# Substitutions in a nanobody against a nucleotidyl transferase domain

The target is a polymerase nucleotidyl transferase domain-containing protein from Bacillota.

Target sequence: MAPSIDQIVKGISIVAQEYPIKKAELFGSLARGQGRPDSDVDLLVEFTTPRVSLLTLNGVKYRLEELLGTEVDVVHGPLPKSSILEIDKRISVYGA

Starting nanobody, numbered sequentially along the chain: QVQLVESGGGLVQAGDSLRLSCAASGLTSGDYLMGWFRQAPGREREFVASIVWLTGFSYGTDSVKGRFAISRDNAKNTMYLQMNSLKPEDTAVYYCAADRLENMPDTYDYWGQGTQVTVSS

Folding the sequences together gives this model.
């Protein structure tokens, strides 16, 4: 069952108590209102420091998966201007 | 024990504004997700807006976006819902709710008694 945006906000708010998250935005199929029961939660996440370890990125991913009960993809933001990743809709789900 | 008390409801005309208050007592250490819900007669309770108590991050549903604003005053232990440009469709009992940011239950742990908002055309 795909999580609601309120549930995503709740999950990321819990994880932000444990990891140095600055802000997060939902994108992908759930942000476009096209989610399926097996859809991933796609998050663009910025941290309070510009460099983060893979351990931190994986920690955020796996903690969110535990809380939300679905697959979560974490993209380390902000996106550079040269990025080929096009994000057509973003929904803010966390910001300090 | 967390207790929540809503106030500020009433009868108003379409286009009017109201501000709801939710006085919280018994909040423990740690953060909470605080929210407003509403329930119209014969309908299921629906989410309106939420705010993370310590950080102030807020989220509101599309149906009220741009018209309602959630806020809080941590010093007074009070959450607010500013409702502008009210429509008859906003008529409902409004509830405040609180949930400890520790785990992911489907629902909020604590609920107020509700305050009636009635918007006449």
């Amino acid at each position: 069952m795909a999580p609601s945006i309120d549930q995503i906000v709740k999950g990321i708010s819990i994880v932000a108590q444990e990891y140095p998250i600055k802000k997060a935005e939902l994108f992908g199929s759930l942000a476009r209102g096209q989610g399926r029961p097996d859809s991933d939660v796609d998050l663009l996440v910025e941290f309070t420091t510009p460099r983060v370890s893979l351990l931190t990125l994986n920690g955020v991913k796996y903690r969110l998966e535990e809380l939300l009960g679905t697959e979560v993809d974490v993209v380390h933001g902000p996106l550079p201007k040269s990025s080929i990743l096009e994000i057509d809709k973003r929904i803010s789900v966390y910001g300090a | 024990q967390v207790q929540l008390v809503e106030s500020g409801g009433g009868l108003v005309q379409a286009g009017d504004s109201l501000r709801l208050s939710c006085a919280a007592s018994g909040l423990t250490s740690g953060d909470y997700l605080m929210g407003w819900f509403r329930q119209a007669p014969g309908r299921e309770r629906e989410f309106v807006a939420s705010i993370v108590w310590l950080t102030g991050f807020s989220y509101g549903t599309d149906s009220v976006k741009g018209r309602f604003a959630i806020s809080r005053d941590n010093a007074k232990n009070t959450m607010y819902l500013q409702m502008n440009s009210l429509k008859p469709e906003d008529t409902a009992v409004y509830y405040c709710a609180a949930d400890r940011l520790e785990n992911m239950p489907d629902t909020y742990d604590y609920w107020g008694q509700g305050t009636q908002v009635t918007v006449s055309s």

All structures and binding outcomes here come from computation, and none is measured.

## Around the target's Lys10

Candidate 1 applies L33I/S50R/N103W to the starting nanobody, the first working design. Binder Leu33 packs against target Lys10, Ser50 grazes target Asp6, and Asn103 hydrogen-bonds to Lys10 through its backbone. What happens to binding?

Result: Predicted affinity decreases sharply, and the model cannot place the binder reliably. Arginine or tryptophan may crowd the interface, but neither is tested alone.

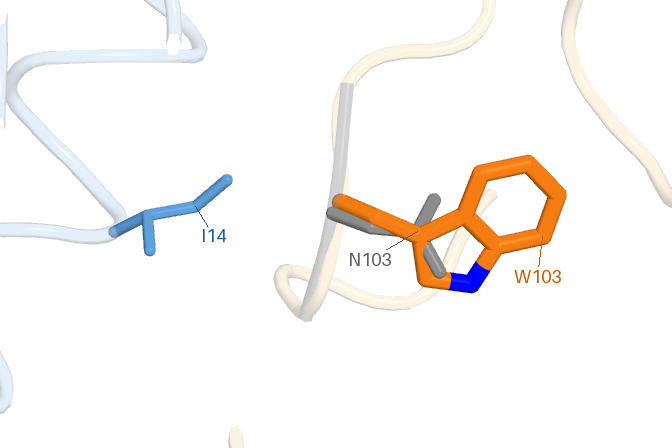
N103W near target Ile14, with the old side chain gray, the new one orange and the target blue. These views use one predicted model apiece and draw its polar contacts as dashes; the text counts only contacts that most of the models share.

Candidate 2 is F57H/L101Y. In CDR2, Phe57 lies against target Val9 and the Ser92–Gly95 strand. In CDR3, Leu101 packs against target Ser13 and Ile14, and its backbone bonds to Gln17. How do the new rings fare?

Result: The pair is predicted to impair binding severely, leaving no dependable pose. Histidine is more polar and tyrosine bulkier, so either could disturb a close nonpolar fit.

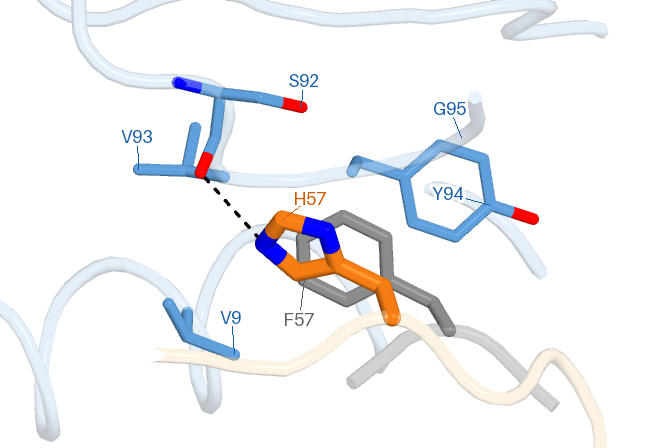
F57H beside target Val9 and Ser92–Gly95.

Candidate 3, N103T/Y108N, replaces the asparagine bonded to target Lys10 and a tyrosine that brushes target Asp6. What follows?

Result: A large predicted loss, with the binder's position uncertain. Tyr108 may matter more than its light contact suggests, or branched threonine may strain the loop.

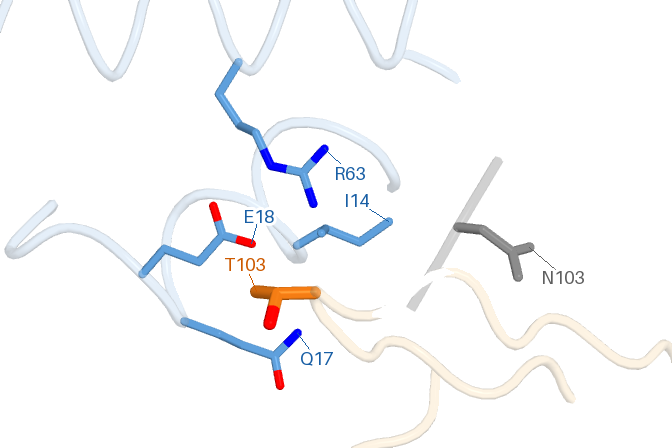
N103T laid onto the earlier pose, near target Ile14, Gln17, Glu18 and Arg63.

Candidate 4, N103F/T107D, changes Asn103 again, along with Thr107 at the fringe of target Lys10. Does affinity shift?

Result: Predicted affinity increases, and this becomes the working design. Phe103 keeps the backbone bond, and Asp107 still only grazes Lys10. Negative charge near the lysine could help, although the contacts show no clear cause.

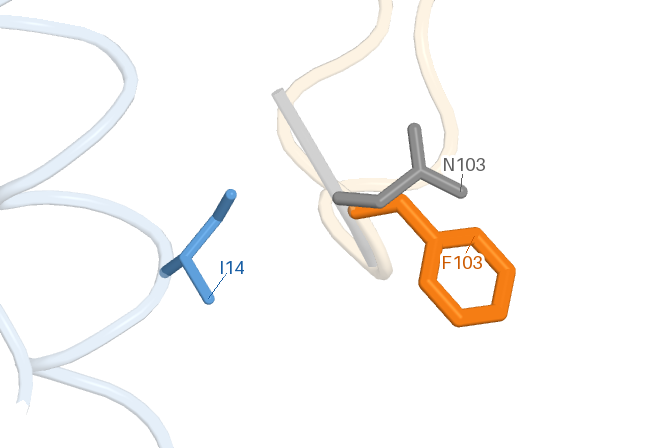
N103F next to target Ile14.

Candidate 5 is L33I/L54S/D106E. Binder Leu33 rests against target Lys10, while Leu54 and Asp106 make no lasting contact. What is the effect?

Result: The trio is predicted to strengthen binding and is carried forward. Ile33 still packs against Lys10, Ser54 stays clear, and Glu106 brushes target Gln7. Binder Ser50 and Tyr108 gain hydrogen bonds to Asp6, and Leu101 reaches Lys10, while Phe57 loses Gly95 and Tyr59 loses Asp6. A subtle reseating may explain the gain.

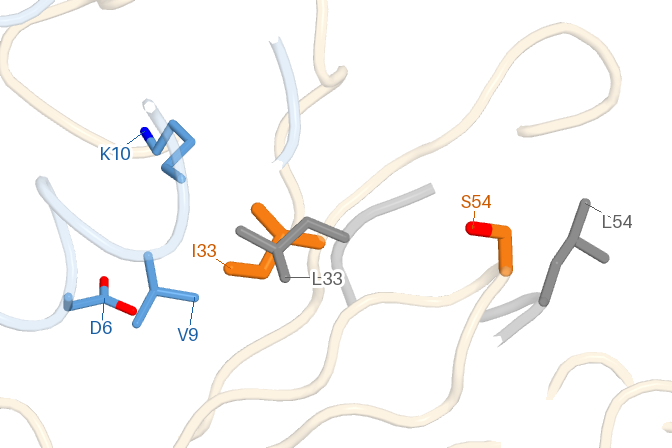
L33I/L54S with target Asp6, Val9 and Lys10.

## Where CDR2 and CDR3 meet the helix and strand

Candidate 6, F57S/L101T, puts small polar residues in place of Phe57, on target Val9 and the strand, and Leu101, on target Lys10, Ser13 and Ile14. How does binding respond?

Result: By the model, this candidate is far less likely to bind, and no reliable complex emerges. Both sites probably lose needed nonpolar surface.

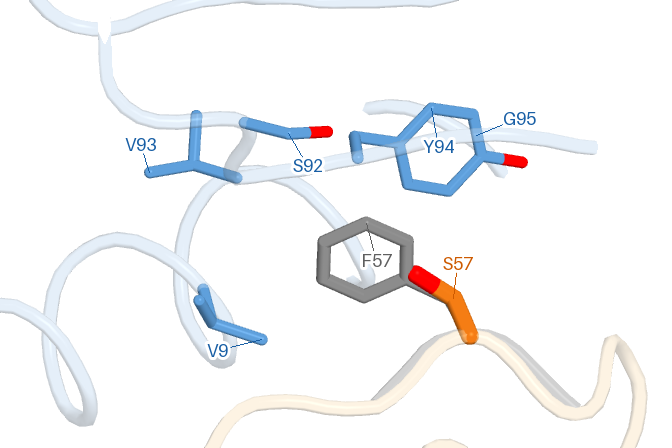
F57S laid onto the earlier pose, by target Val9 and Ser92–Gly95.

Candidate 7 is I33V/Y59F/L101V. Binder Ile33 contacts target Lys10, Tyr59 covers Ile5, Val9 and Ile91, and Leu101 lies along the helix. What does trimming each do?

Result: It is predicted to weaken binding greatly, and the pose is unresolved. Hydrophobic character alone seems insufficient, with reach or the tyrosine hydroxyl perhaps counting too.

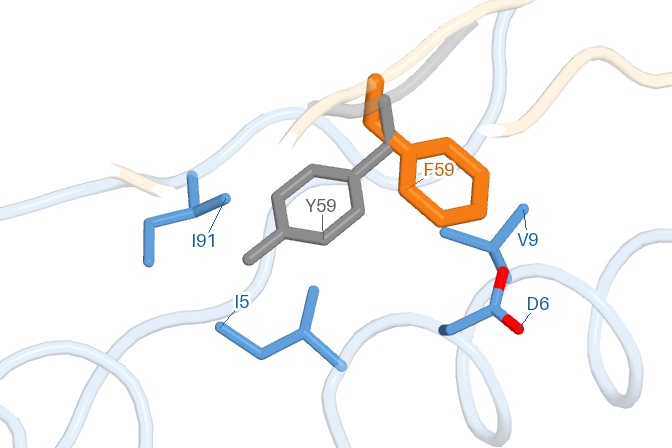
Y59F laid onto the earlier pose, among target Ile5, Asp6, Val9 and Ile91.

Candidate 8, F57L/F103N, replaces the ring on the target strand and restores asparagine at 103, where phenylalanine lightly meets target Lys10 and Ile14. What is predicted?

Result: A steep predicted loss, without a trustworthy pose. The starting nanobody docks with Asn103, so suspicion falls on Leu57, which lacks a broad, flat face.

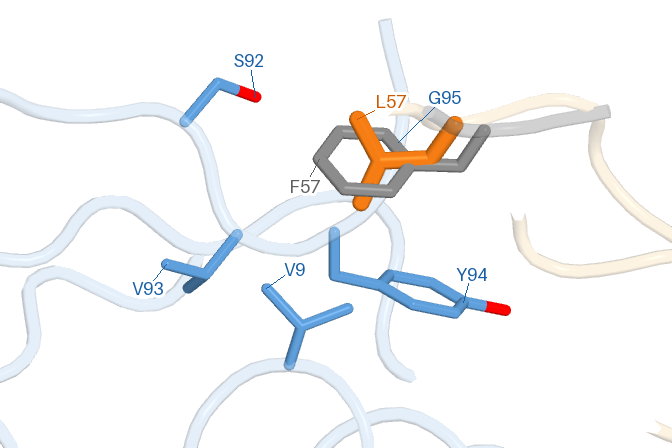
F57L facing target Val9 and Ser92–Gly95.

Candidate 9, R100Y/P105S, alters CDR3 residues Arg100, which has no stable target contact, and Pro105, which now just skims target Lys10. How does it compare?

Result: The pair is predicted to improve binding and becomes the working design. Tyr100 grazes Lys10, and Ser105 grazes Gln7 and Lys10. Ile33 stops packing on Lys10, and Met104 on Gly11 and Ile14, so the contacts do not explain the gain. Removing a positive charge near Lys10 or freeing the loop might.

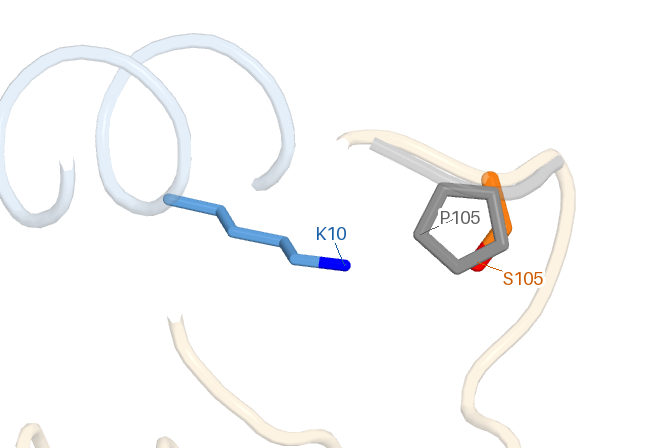
P105S beside target Lys10.

Candidate 10 is V52T/L101F/M104D. Binder Val52 brushes target Val9 and Ser13, Leu101 sits on the helix, and Met104 packs against Gln7, Lys10 and Leu67. What happens?

Result: Predicted affinity falls a long way, and the model finds no convincing arrangement. Aspartate may be costly beside nonpolar Leu67, and phenylalanine may not fit leucine's space.

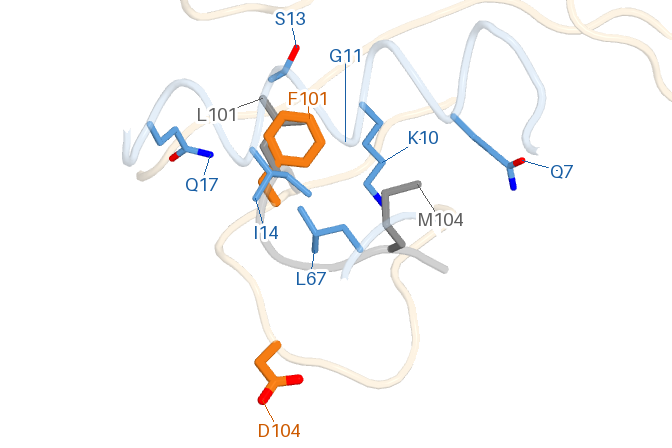
L101F/M104D laid onto the earlier pose, near target Gln7, Lys10, Ile14 and Leu67.

Candidate 11, Y59S/L101V/F103D, changes the tyrosine over target Ile5, Val9 and Ile91, the leucine on the helix, and the phenylalanine whose backbone bonds to Lys10. Which way does binding move?

Result: A large predicted loss. Ser59 merely brushes Asp6, and Val101 keeps Lys10 and Ile14 but loses Ser13 and Gln17. Asp103 retains the backbone bond. New contacts, including a salt bridge from binder Asp62 to target Lys89, apparently cannot replace the lost packing.

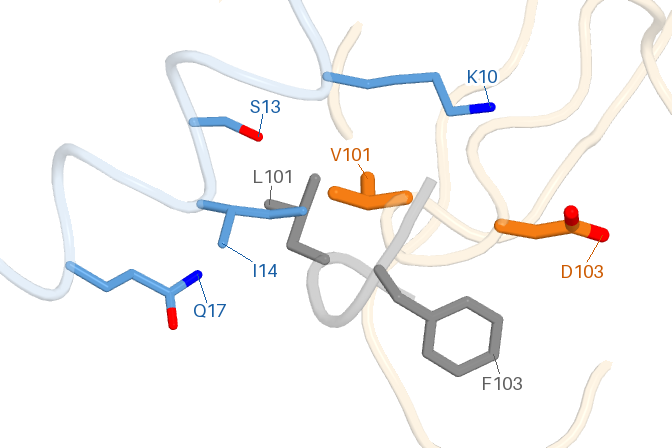
L101V/F103D with target Lys10, Ser13, Ile14 and Gln17.

Candidate 12, Y59I/M104S, replaces Tyr59, on the target's Ile5 patch, and Met104, which reaches target Leu67. What becomes of the complex?

Result: The model makes binding much less likely, and the nanobody docks differently. Ile59 meets target Gly59, Tyr62, Arg63 and Glu66, while Ser104 has no consistent partner. The original residues probably help fix the orientation.

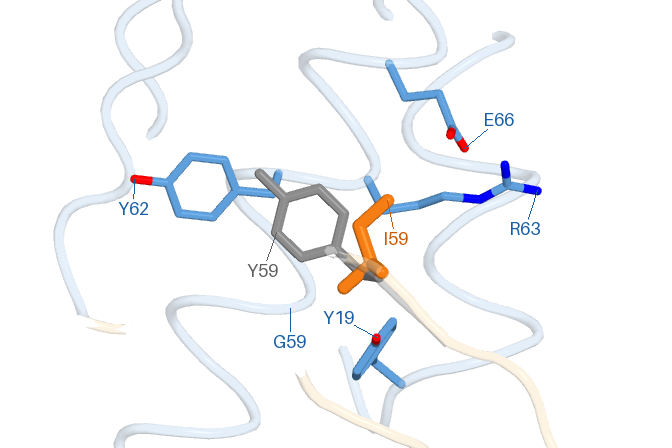
Y59I with the two binders superimposed, near target Tyr19, Gly59, Tyr62, Arg63 and Glu66.

Candidate 13, F57L/Y59F, changes both CDR2 rings that pack against target Val9 and the strand. How does this pairing do?

Result: It is predicted to impair binding heavily, with no settled pose. Both replacements are hydrophobic, suggesting that exact shape or the hydroxyl matters.

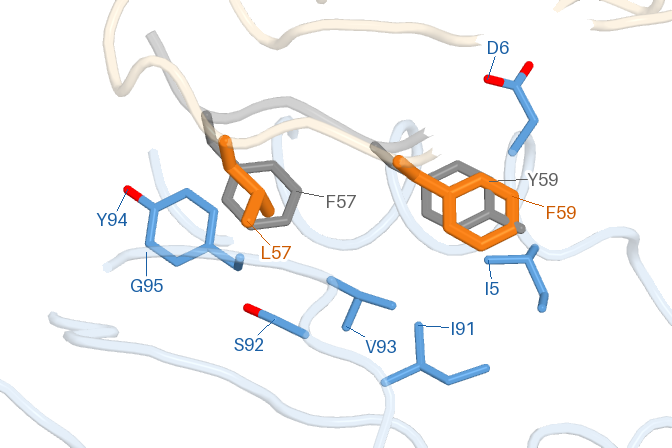
F57L/Y59F by target Ile5, Asp6 and Ile91–Gly95.

Candidate 14 is V52L/F103N. Binder Val52 lightly meets target Val9 and Ser13, and Phe103 makes its backbone bond to Lys10. What is the net effect?

Result: Predicted affinity is essentially unchanged, so the working design stays. Leu52 packs against Ser13 and Tyr94, and binder Thr55 engages Gly95 and Ala96. Asn103 only grazes Lys10 and Ile14, while the Ser50 bond to Asp6 and some Phe57 and Leu101 packing disappear. These changes may cancel.

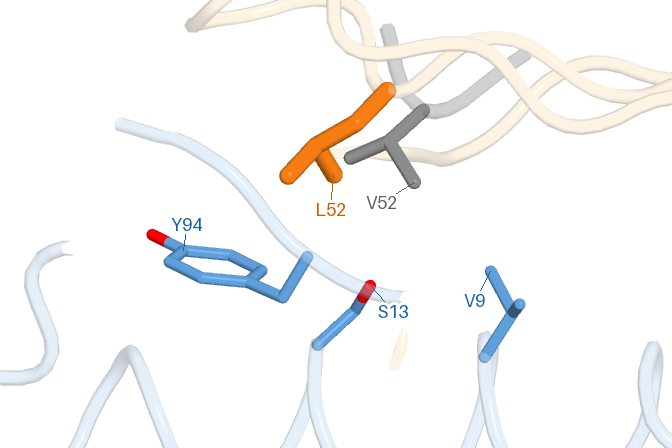
V52L among target Val9, Ser13 and Tyr94.

Candidate 15 is I33L/F57L/L101I. Binder Ile33 now skims target Asp6 and Val9, Phe57 spans Val9 and the strand, and Leu101 holds the helix. What do these nonpolar swaps do?

Result: Predicted affinity decreases greatly. Leu33 packs against Asp6 and Lys10, but Leu57 loses Val9 and Gly95, and Ile101 makes only glancing contacts, without the Gln17 bond. Poorer fit probably outweighs new polar contacts to target Lys10 and Lys89.

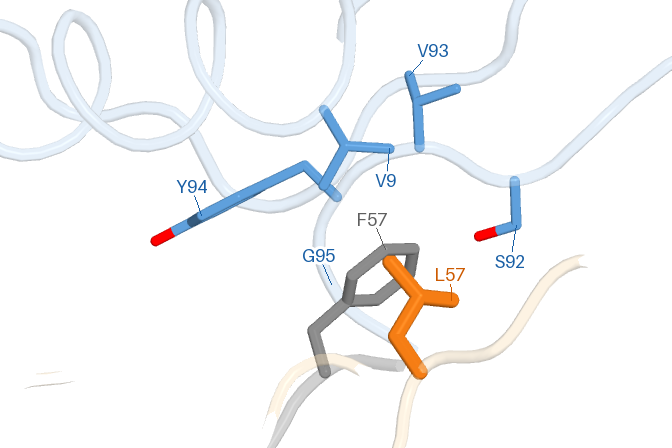
F57L alongside target Val9 and Ser92–Gly95.

## Around the target's Asp6 and Lys10

Candidate 16, Y59R/Y108P, replaces Tyr59, on target Ile5, Val9 and Ile91, and Tyr108, which packs against and hydrogen-bonds to Asp6. What is the outcome?

Result: A major predicted loss, and no credible pose. Arginine brings charge to a nonpolar patch and proline cannot donate the hydrogen bond, so both may contribute.

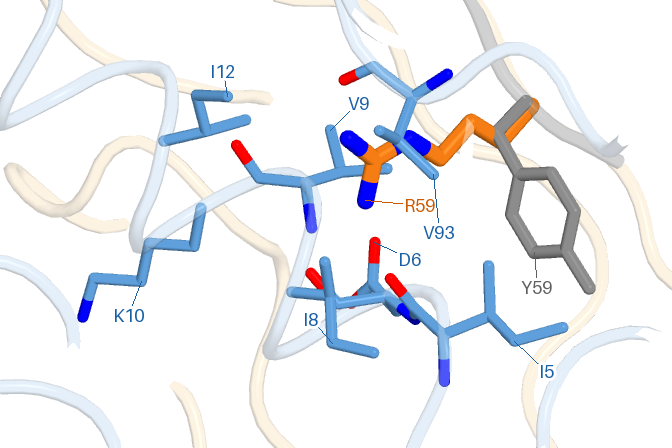
Y59R laid onto the earlier pose, near target Ile5, Asp6, Val9 and Val93.

Candidate 17, D99N/L101F, changes Asp99, which forms a salt bridge with target Lys10, and Leu101, which packs against that lysine. How does binding fare?

Result: The pair is predicted to weaken binding drastically, leaving the placement in doubt. Neutral asparagine cannot form the salt bridge, and the ring may crowd the helix.

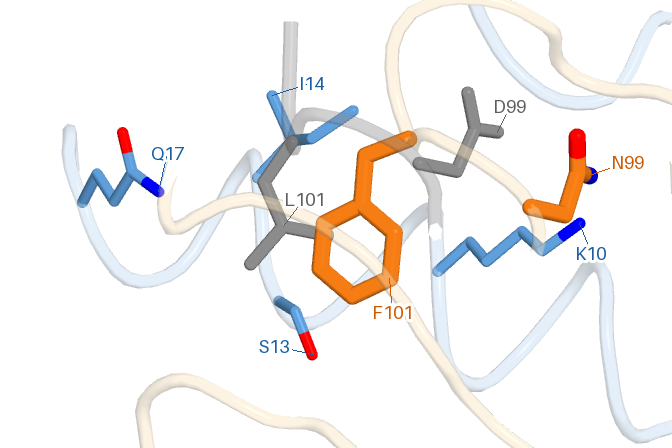
D99N/L101F with target Lys10, Ser13, Ile14 and Gln17.

Candidate 18, D99E/F103E, puts glutamate at two positions that bond to target Lys10, one by charge and one by backbone. What changes?

Result: Predicted affinity decreases, though less steeply than for candidate 17. Glu99 keeps the salt bridge, but Glu103 loses the backbone bond and only grazes Ile14. The longer acid at 99, or charge beside nonpolar Ile14, may be responsible.

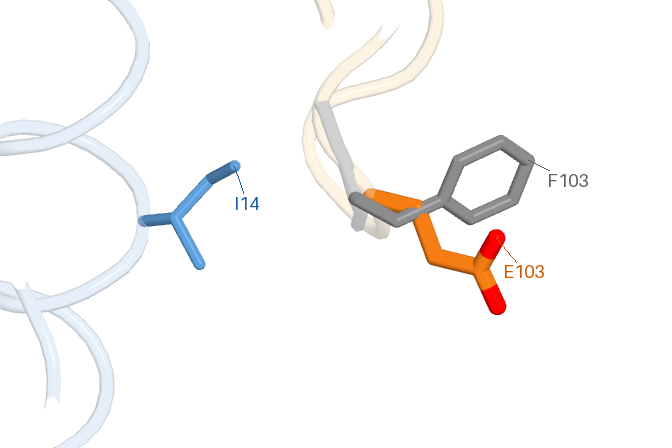
F103E near target Ile14.

Candidate 19, T55I/D99I, puts isoleucine in place of Thr55, which skims target Tyr94–Ala96, and Asp99, the partner of target Lys10. What does the model expect?

Result: A large predicted loss. Ile55 packs against Tyr94, and Ile33 and Met104 regain some packing, but Ile99 makes no sustained contact. The bonds from Ser50 and Tyr108 to Asp6, and from Phe103 to Lys10, also vanish. The salt bridge may organize this network.

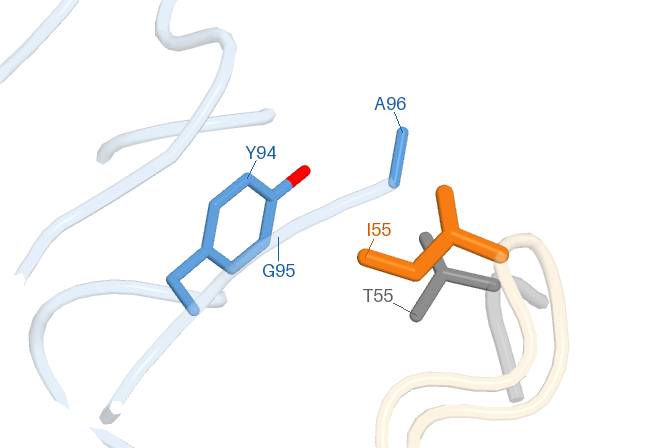
T55I beside target Tyr94, Gly95 and Ala96.

## What the target wants from a binder

Candidate 9 is the best design overall, carrying L33I/L54S/R100Y/N103F/P105S/D106E/T107D. Its predicted binding is far stronger than the starting nanobody's, and its interface is modelled with confidence.

Final sequence: QVQLVESGGGLVQAGDSLRLSCAASGLTSGDYIMGWFRQAPGREREFVASIVWSTGFSYGTDSVKGRFAISRDNAKNTMYLQMNSLKPEDTAVYYCAADYLEFMSEDYDYWGQGTQVTVSS

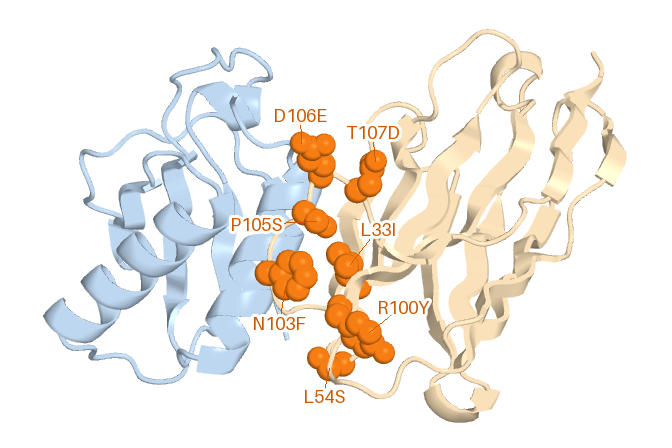
The final complex, with the target pale blue, the binder pale orange and side chains that differ from the start as orange spheres.

Every candidate combines substitutions, so preferences at single positions are inferences. The predictions favor aromatic Phe57 and Tyr59 over the target's Ile5, Val9 and Ile91–Gly95 strand. Along the helix, they favor Leu101 against Lys10, Ser13 and Ile14, and a long nonpolar Met104 reaching Leu67. Target Lys10 is best served by an acid at binder position 99, preferably aspartate, and a backbone bond from position 103, where phenylalanine is suitable but not essential. Target Asp6 takes hydrogen bonds from binder Ser50 and Tyr108, with Phe47 packed alongside.

The predicted gains come from changes around this core, mostly in lightly contacting CDR3 positions. The predictions argue against removing the charge at 99, shortening 104, or replacing 57, 59 or 101, even with similar hydrophobic residues.